Student: The target is nucleoside diphosphate kinase.

Target sequence: MERTFIMVKPDGVERRLVGEIVRRFEQKGLRLVGMKLLWPDRELAENHYAVHRERPFFQDLVNFITGGPVVAMVWEGPNAVRLTRALIGATNPLDAAPGTIRGDFATEITTNLVHGSDSVETAEKEIALWFRPEELLR

Starting binder: MREDLKDFFADAAFGNSDRDDFQAFLAWLLKEHPGKENQEAIRVKMNETFSAIEAVKEKRKKAGKKDRKKYDKRLEELKDRMEELYEELASR

Modelled complex:
Amino acid sequence: MERTFIMVKPDGVERRLVGEIVRRFEQKGLRLVGMKLLWPDRELAENHYAVHRERPFFQDLVNFITGGPVVAMVWEGPNAVRLTRALIGATNPLDAAPGTIRGDFATEITTNLVHGSDSVETAEKEIALWFRPEELLR
Amino acid sequence: MREDLKDFFADAAFGNSDRDDFQAFLAWLLKEHPGKENQEAIRVKMNETFSAIEAVKEKRKKAGKKDRKKYDKRLEELKDRMEELYEELASR
Repeated sequence: MERTFIMVKPDGVERRLVGEIVRRFEQKGLRLVGMKLLWPDRELAENHYAVHRERPFFQDLVNFITGGPVVAMVWEGPNAVRLTRALIGATNPLDAAPGTIRGDFATEITTNLVHGSDSVETAEKEIALWFRPEELLR
Repeated sequence: MREDLKDFFADAAFGNSDRDDFQAFLAWLLKEHPGKENQEAIRVKMNETFSAIEAVKEKRKKAGKKDRKKYDKRLEELKDRMEELYEELASR
């Protein structure tokens, strides 16, 4: 069964949107198979953004997700990657449809609340990075 | 233009860079060019250009093989636009 990685970013946690985000995915029929609240350390953040290690803005990326606690999640269901991204909405809040998480709650492009994996391949890498196998349901 | 930025603009158009990656790039870029009069205008135009890239990528995903070539052409134009905006900011 297809799985995807979802992270409520520090701004989404600060806004206390974790429960609403979980509600929307459950109401859509996706299965929660892993979830944890954590403050990412620098090693985790650097590995998450490893493809950008040589970019001049790499430290800005790392600083961003280490700036506060996040909620990391794994969701399972048919087409989970594509379905969760549809529920999240467009990254520009002005383009995010009403009824999506970003359309309903985001007002600025820089505070877009939540991350969802953009492909099955990316999801597999992000899940393996953020979760140990014993933290996930079968 | 720096080779690492040429690589990033190509990745923004044709690769896996997402909105968060792009916003980090913009934050870094603006820190490197403080006090420029055109800074806000460039920020707005770069955000618009990346939104256009995102929209074309979505259309390309849905397209049949015949139409992907025109979308690739459009993505190349948007990449070039991004490079122009960077050079406009960096050269002043």

All structures and outcomes here are computed predictions, with no experiment behind them.

Consider R to L at position 19 and Q to L at position 23 of the binder. Do they raise, lower, or preserve binding?

Tutor: They lower predicted binding sharply. On the binder's second helix, R19 hydrogen-bonds to the target's T91 and rests against T91 and I109, while Q23 lies against I109 and T110. With both leucines, the binder has no reliable placement, so I can't say which swap is responsible.

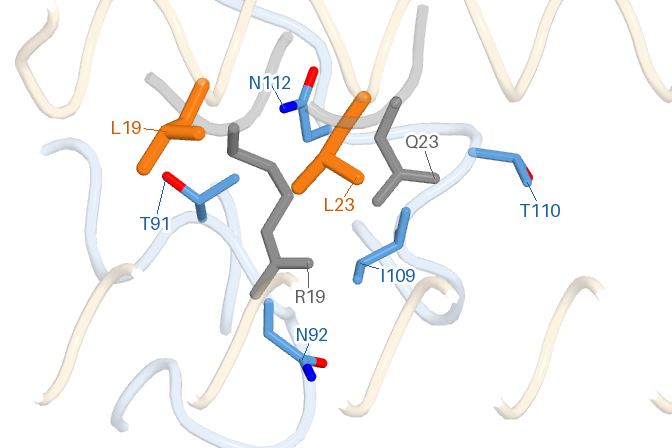
The swaps at binder positions 19 and 23 near target T91, I109 and T110, with old side chains gray, new ones orange and target residues blue. Throughout, dashed lines are the polar contacts of just the one model drawn; a bond that most other predictions lack is treated as absent in the text.

Student: How would you characterise the impact on the bound state of L to I at position 5, R to L at 19 and E to D at 54?

Tutor: The modelled bound state is stabilised, and this variant becomes the parent sequence. L19 gives up arginine's hydrogen bond but fits against the target's T91, I109 and N112, a plausible home for a hydrophobic side chain. On the third helix, the shorter D54 keeps the hydrogen bond to T91 and also nestles against it. I5 makes no lasting contact. The credit can't be divided, but L19 is evidently tolerated, which casts suspicion on the earlier L23.

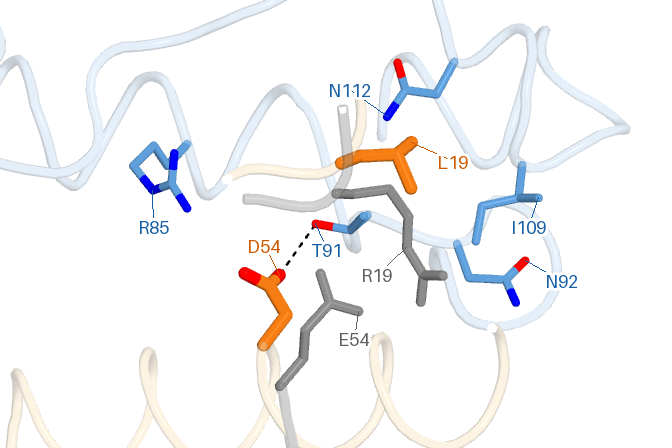
R to L at 19 and E to D at 54, with target T91, I109 and N112.

Student: Are Q to F at position 23 and S to N at 51 bad news for binding?

Tutor: Yes, very bad news in the prediction, and the parent sequence stays. Q23 rests on the target's T110, and S51 hydrogen-bonds to its N92. The variant cannot be positioned with confidence. Both hydrophobic replacements for Q23 accompany such a failure, so that site may prefer a polar residue, though neither comes alone.

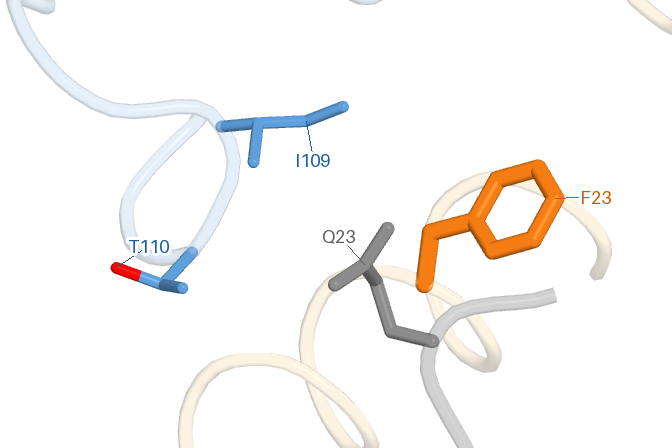
Q to F at 23, beside target I109 and T110.

Student: If N to E at position 47 and K to R at 61 were adopted, would they be worth keeping?

Tutor: Not especially; predicted binding hardly changes, so we leave them. E47 only grazes the target's I109, where N47 sits snugly. Binder R61 trades lysine's hydrogen bond to the backbone of target D118 for a salt bridge with that residue, but remains near the target's positive R85.

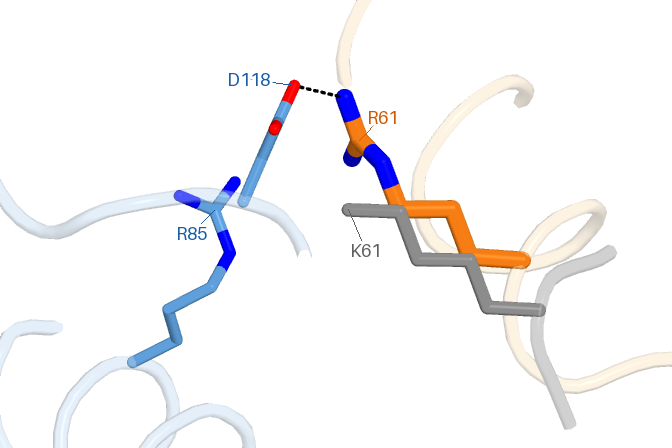
K to R at 61, with target R85 and D118.

Student: Take S to H at position 17 and N to V at 47. Does binding rise, fall or hold?

Tutor: It is predicted to fall steeply. Loop residue 17 brushes the target's H52 either way, and V47 lies against I109 as N47 does. Elsewhere, binder D7 loses its salt bridge to target R55, and D4's backbone hydrogen-bonds to R55 instead. These contacts don't explain so large a drop.

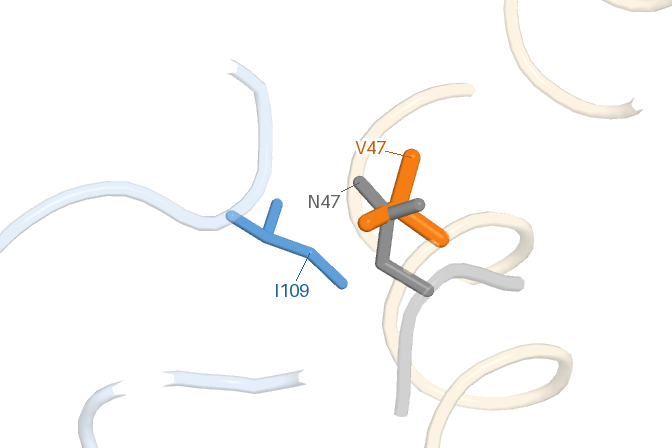
N to V at 47, next to target I109.

Student: What do D to I at position 7 and A to L at 24 do to the bound state?

Tutor: They strongly destabilise it in the model, leaving no trustworthy arrangement. Isoleucine cannot replace D7's salt bridge from the first helix to target R55. A24 tucks against the target's F57 and L61, where leucine may simply be too big.

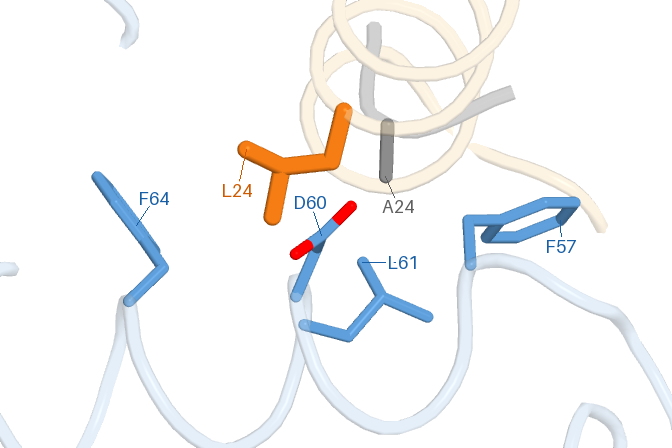
A to L at 24, among target F57, D60, L61 and F64.

Student: Would K to R at position 31 and K to A at 62 be bad news?

Tutor: No, they are good news for predicted binding, and both enter the parent sequence. K31 only just reaches the target's D60, whereas R31 forms a salt bridge with it. K62 presses a positive charge against the target's R82, and the small, neutral A62 hardly meets it. Added attraction and relieved repulsion could both contribute.

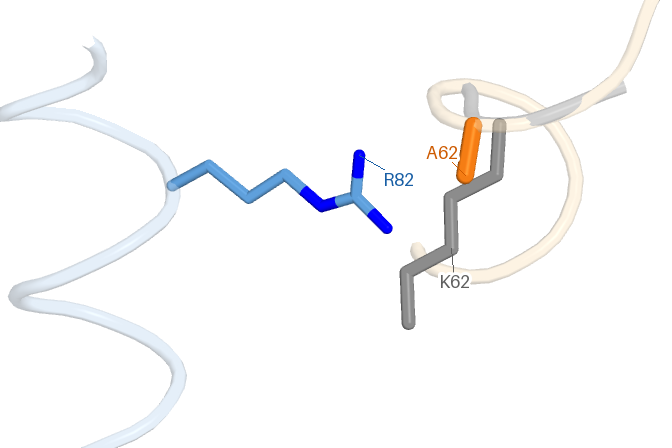
K to A at 62, facing target R82.

Student: Are I to L at position 5, D to M at 11 and V to E at 44 worth keeping?

Tutor: No, computed binding declines. D11 skims the target's H52 and R55, while M11 settles against V51 and H52. Positions 5 and 44 make no consistent contact before or after. Binder D20 also loses its close fit with target K9, so the methionine's gain may come at a cost elsewhere.

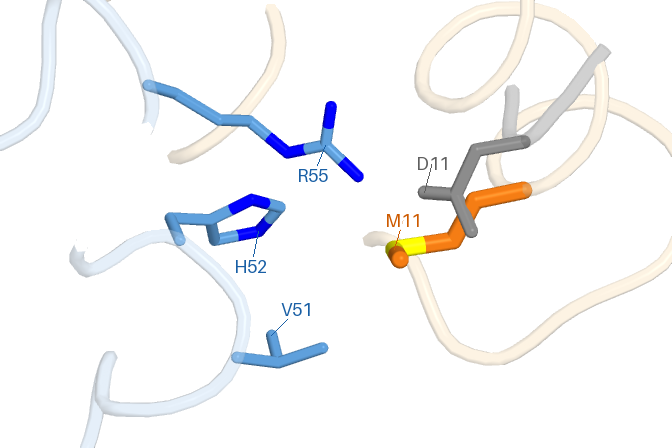
D to M at 11, with target V51, H52 and R55.

Student: Consider F to N at position 8, D to Q at 18 and D to Q at 20. Do they raise, lower, or preserve binding?

Tutor: They lower it, by prediction. F8 lays its ring against the target's R55 and F57; the smaller N8 hydrogen-bonds to R55 and contacts P56 and F57. Loop position 18 stays peripheral, near target H115. The neutral Q20 still meets target F64 but loses the salt bridge to K9. Binder D11 also takes over D7's bridge to R55. Losing the ring or D20's charge could account for the decline.

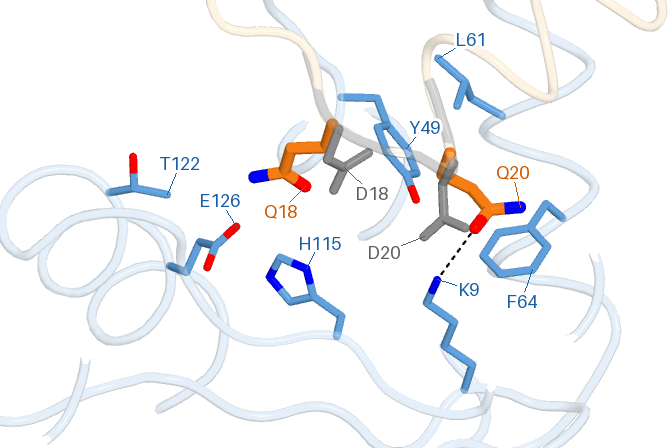
D to Q at 20 and at 18, with target K9, F64 and H115.

Student: How do D to E at position 54 and K to R at 61 affect the bound state?

Tutor: The modelled bound state is essentially unaltered, and the parent sequence stands. Either acid at 54 touches and hydrogen-bonds to the target's T91, so length seems unimportant there. R61 again bridges to target D118 while staying close to R85.

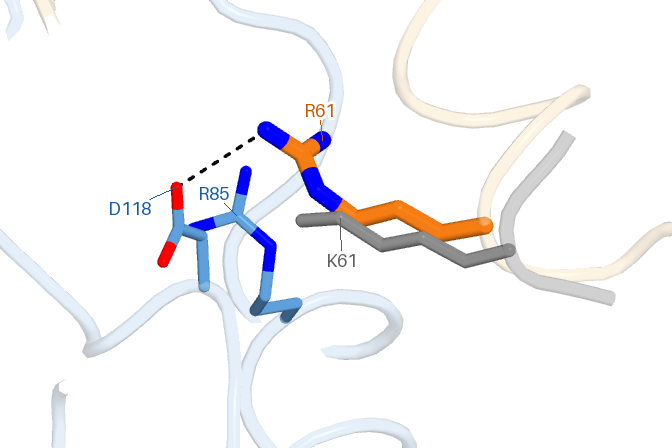
K to R at 61, alongside target R85 and D118.

Student: Is it bad news to swap I to L at position 5 and D to E at 21?

Tutor: Yes, predicted binding suffers badly. L5 stays clear of the target. D21, on the second helix, touches and hydrogen-bonds to target H52; E21 does both and also reaches the target's Y49 and L61. Meanwhile, binder D20 loses its snug contact with K9. Perhaps the longer acid crowds the site and displaces its neighbour. More contact need not mean a better fit.

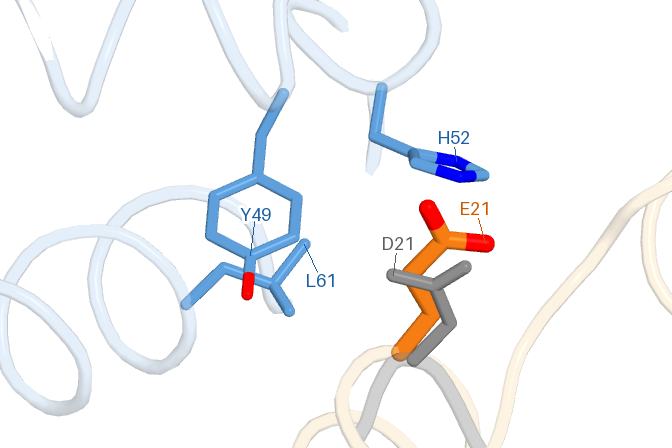
D to E at 21, with target Y49, H52 and L61.

Student: Would F to H at position 25, D to R at 54 and A to V at 62 be worth adopting?

Tutor: No, expected binding drops heavily, and the binder's placement becomes uncertain. F25 leans on the target's F57, for which histidine is a more polar partner. R54 replaces the acid that bonds to T91 with a long positive side chain, and V62 adds bulk near target R82. Any of them might be responsible.

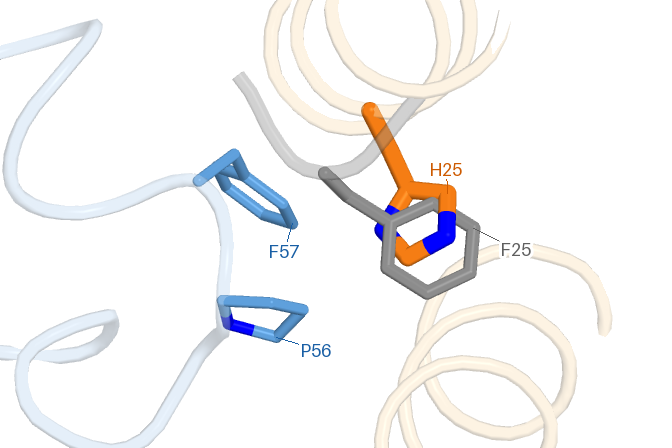
F to H at 25, near target P56 and F57.

Student: Take D to E at position 7 and K to R at 61. Is binding raised, lowered or preserved?

Tutor: It is preserved in the prediction, so the parent sequence remains. E7 keeps the charge but loses the salt bridge to target R55, suggesting that this bridge is dispensable. R61 pairs with target D118, once more without an overall gain.

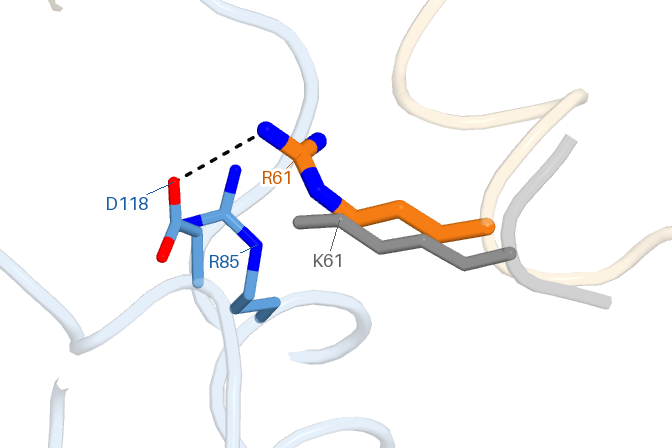
K to R at 61, shown with target D118 and R85.

Student: How would you characterise the impact of L to I at position 19 and D to I at 54?

Tutor: The computed bound state is about as stable, and neither swap is kept. I19 holds on to the target's T91 and I109 but no longer reaches N112. I54 covers T91 without hydrogen-bonding to it, so nonpolar contact may be enough there.

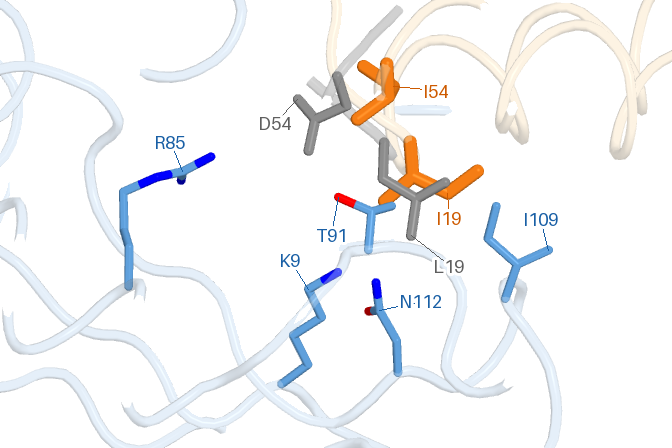
L to I at 19 and D to I at 54, around target T91, I109 and N112.

Student: Are A to E at position 24 and F to Y at 25 bad news?

Tutor: Yes, predicted binding is far weaker, with no dependable docking. Both original residues contact the target's F57, and A24 also meets its L61. Glutamate would push bulk and charge into that hydrophobic patch, and tyrosine adds a polar hydroxyl. As with L24, crowding is plausible but unproven.

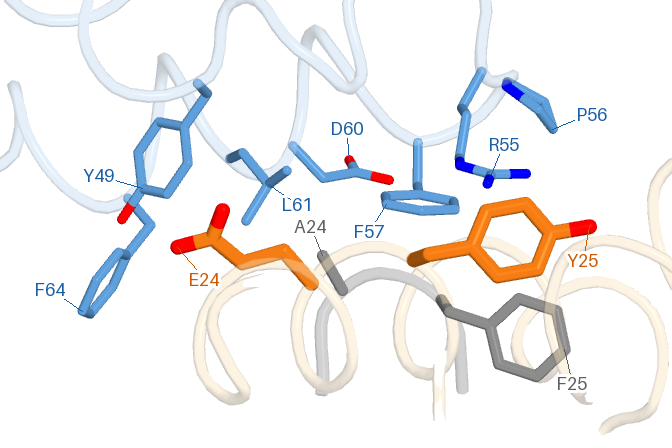
A to E at 24 and F to Y at 25, laid onto the parent sequence's pose near target F57, D60 and L61.

Student: If D to W at position 4, R to N at 31 and K to N at 61 were adopted, would they be worth keeping?

Tutor: Not especially; modelled binding is about level, so they are set aside. Where D4 makes only glancing contact, W4 spreads over the target's R55, P56 and F57. But N31 loses the salt bridge to D60, and N61 gives up the hydrogen bond to D118 along with the repulsion from R85. Binder D11 replaces D7 as R55's partner. Gains and losses may cancel.

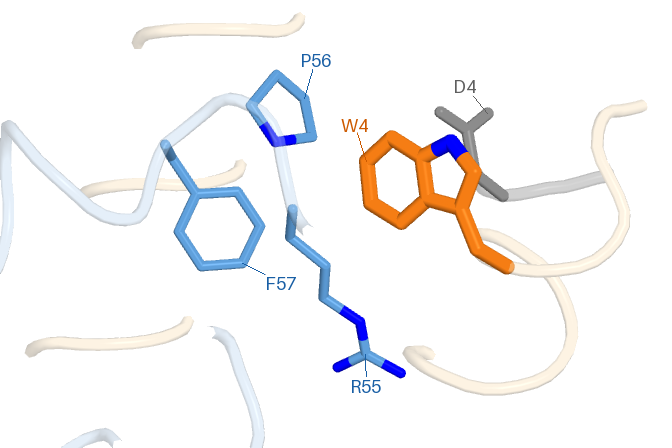
D to W at 4, with target R55, P56 and F57.

Student: Consider A to L at position 12, S to A at 17 and R to K at 31. Which way does binding go?

Tutor: Down, in the prediction. Position 12 stays off the target, 17 still just brushes its H52, and K31 keeps the salt bridge to D60. Elsewhere, binder N47 leaves target I109, and R55 switches from binder D7 to D11. The swapped residues' own contacts don't explain the decline.

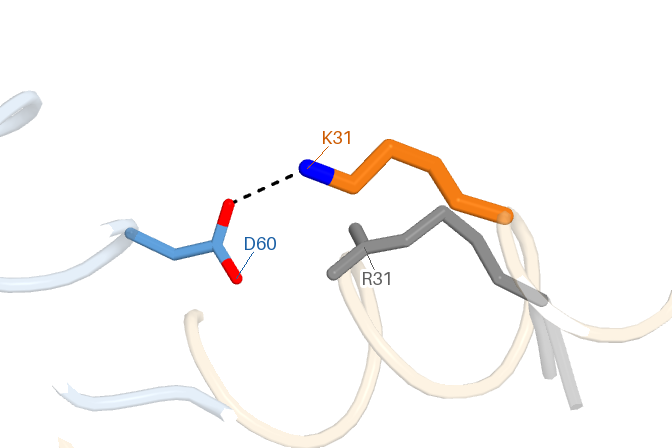
R to K at 31, opposite target D60.

Student: What is the impact of D to N at position 7 and F to L at 25 on the bound state?

Tutor: It is greatly destabilised in the model. The uncharged N7 loses the salt bridge to target R55, and L25 still meets F57, though without an aromatic ring. Since E7 loses that bridge with little harm, I suspect the missing ring, although the missing charge could also matter.

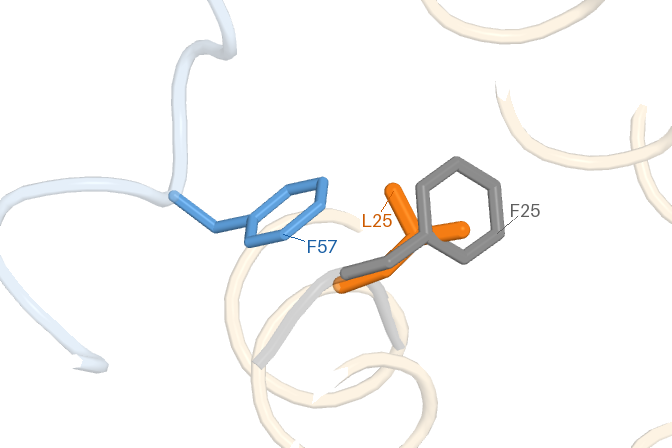
F to L at 25, against target F57.

Student: Would D to S at position 54 and E to W at 58 be bad news?

Tutor: Yes, predicted binding weakens. S54 touches the target's T91 without the hydrogen bond. W58, also on the third helix, lies against the target's G89 and A90 but forfeits E58's salt bridge to R85. Because I54 manages without that hydrogen bond, the swap at 58 is the likelier cause.

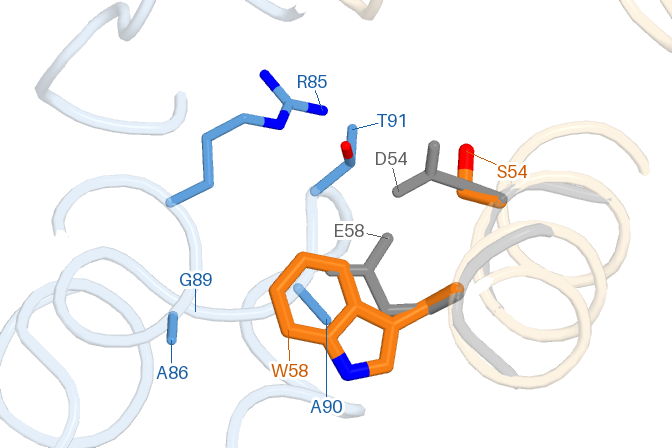
E to W at 58 and D to S at 54, with the old binder laid onto the new pose near target R85, G89, A90 and T91.

Student: Which design comes out best overall?

Tutor: The current parent sequence, which carries I5, L19, R31, D54 and A62. It is predicted to bind far better than the starting binder, with a confidently modelled interface.

Final binder: MREDIKDFFADAAFGNSDLDDFQAFLAWLLREHPGKENQEAIRVKMNETFSAIDAVKEKRKAAGKKDRKKYDKRLEELKDRMEELYEELASR

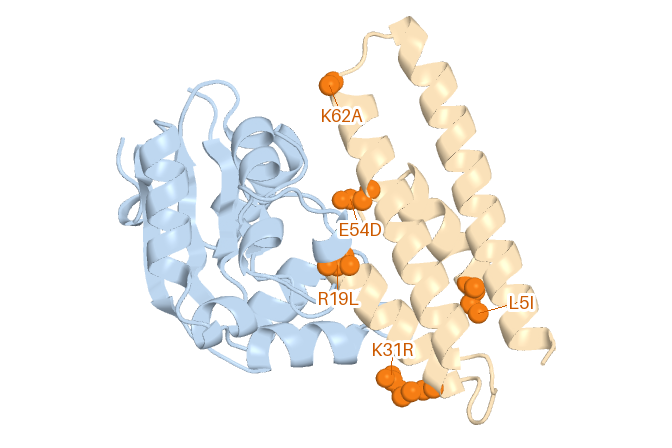
The final complex, with the target pale blue, the binder pale orange and side chains that differ from the start as orange spheres.

Student: So what does this target want from a binder?

Tutor: The swaps come in groups, so single positions are inferences. The predictions favor aromatic binder residues F8, F25 and W28 around the target's F57, with a small A24 beside them. They favor leucine or isoleucine at 19 against target T91 and I109, and an acid or isoleucine at 54 against T91.

Among polar contacts, they favor short acids at 20 and 21 for the target's K9 and H52, arginine at 31 for D60, and glutamate at 58 for R85. An acid at 7 near target R55 and a small, neutral residue at 62 near R82 also suit the models, while arginine at 61 offers nothing over lysine.

They argue against enlarging 21 or 24, replacing the phenylalanine at 25, making 23 hydrophobic, or giving up the acids at 20 and 58.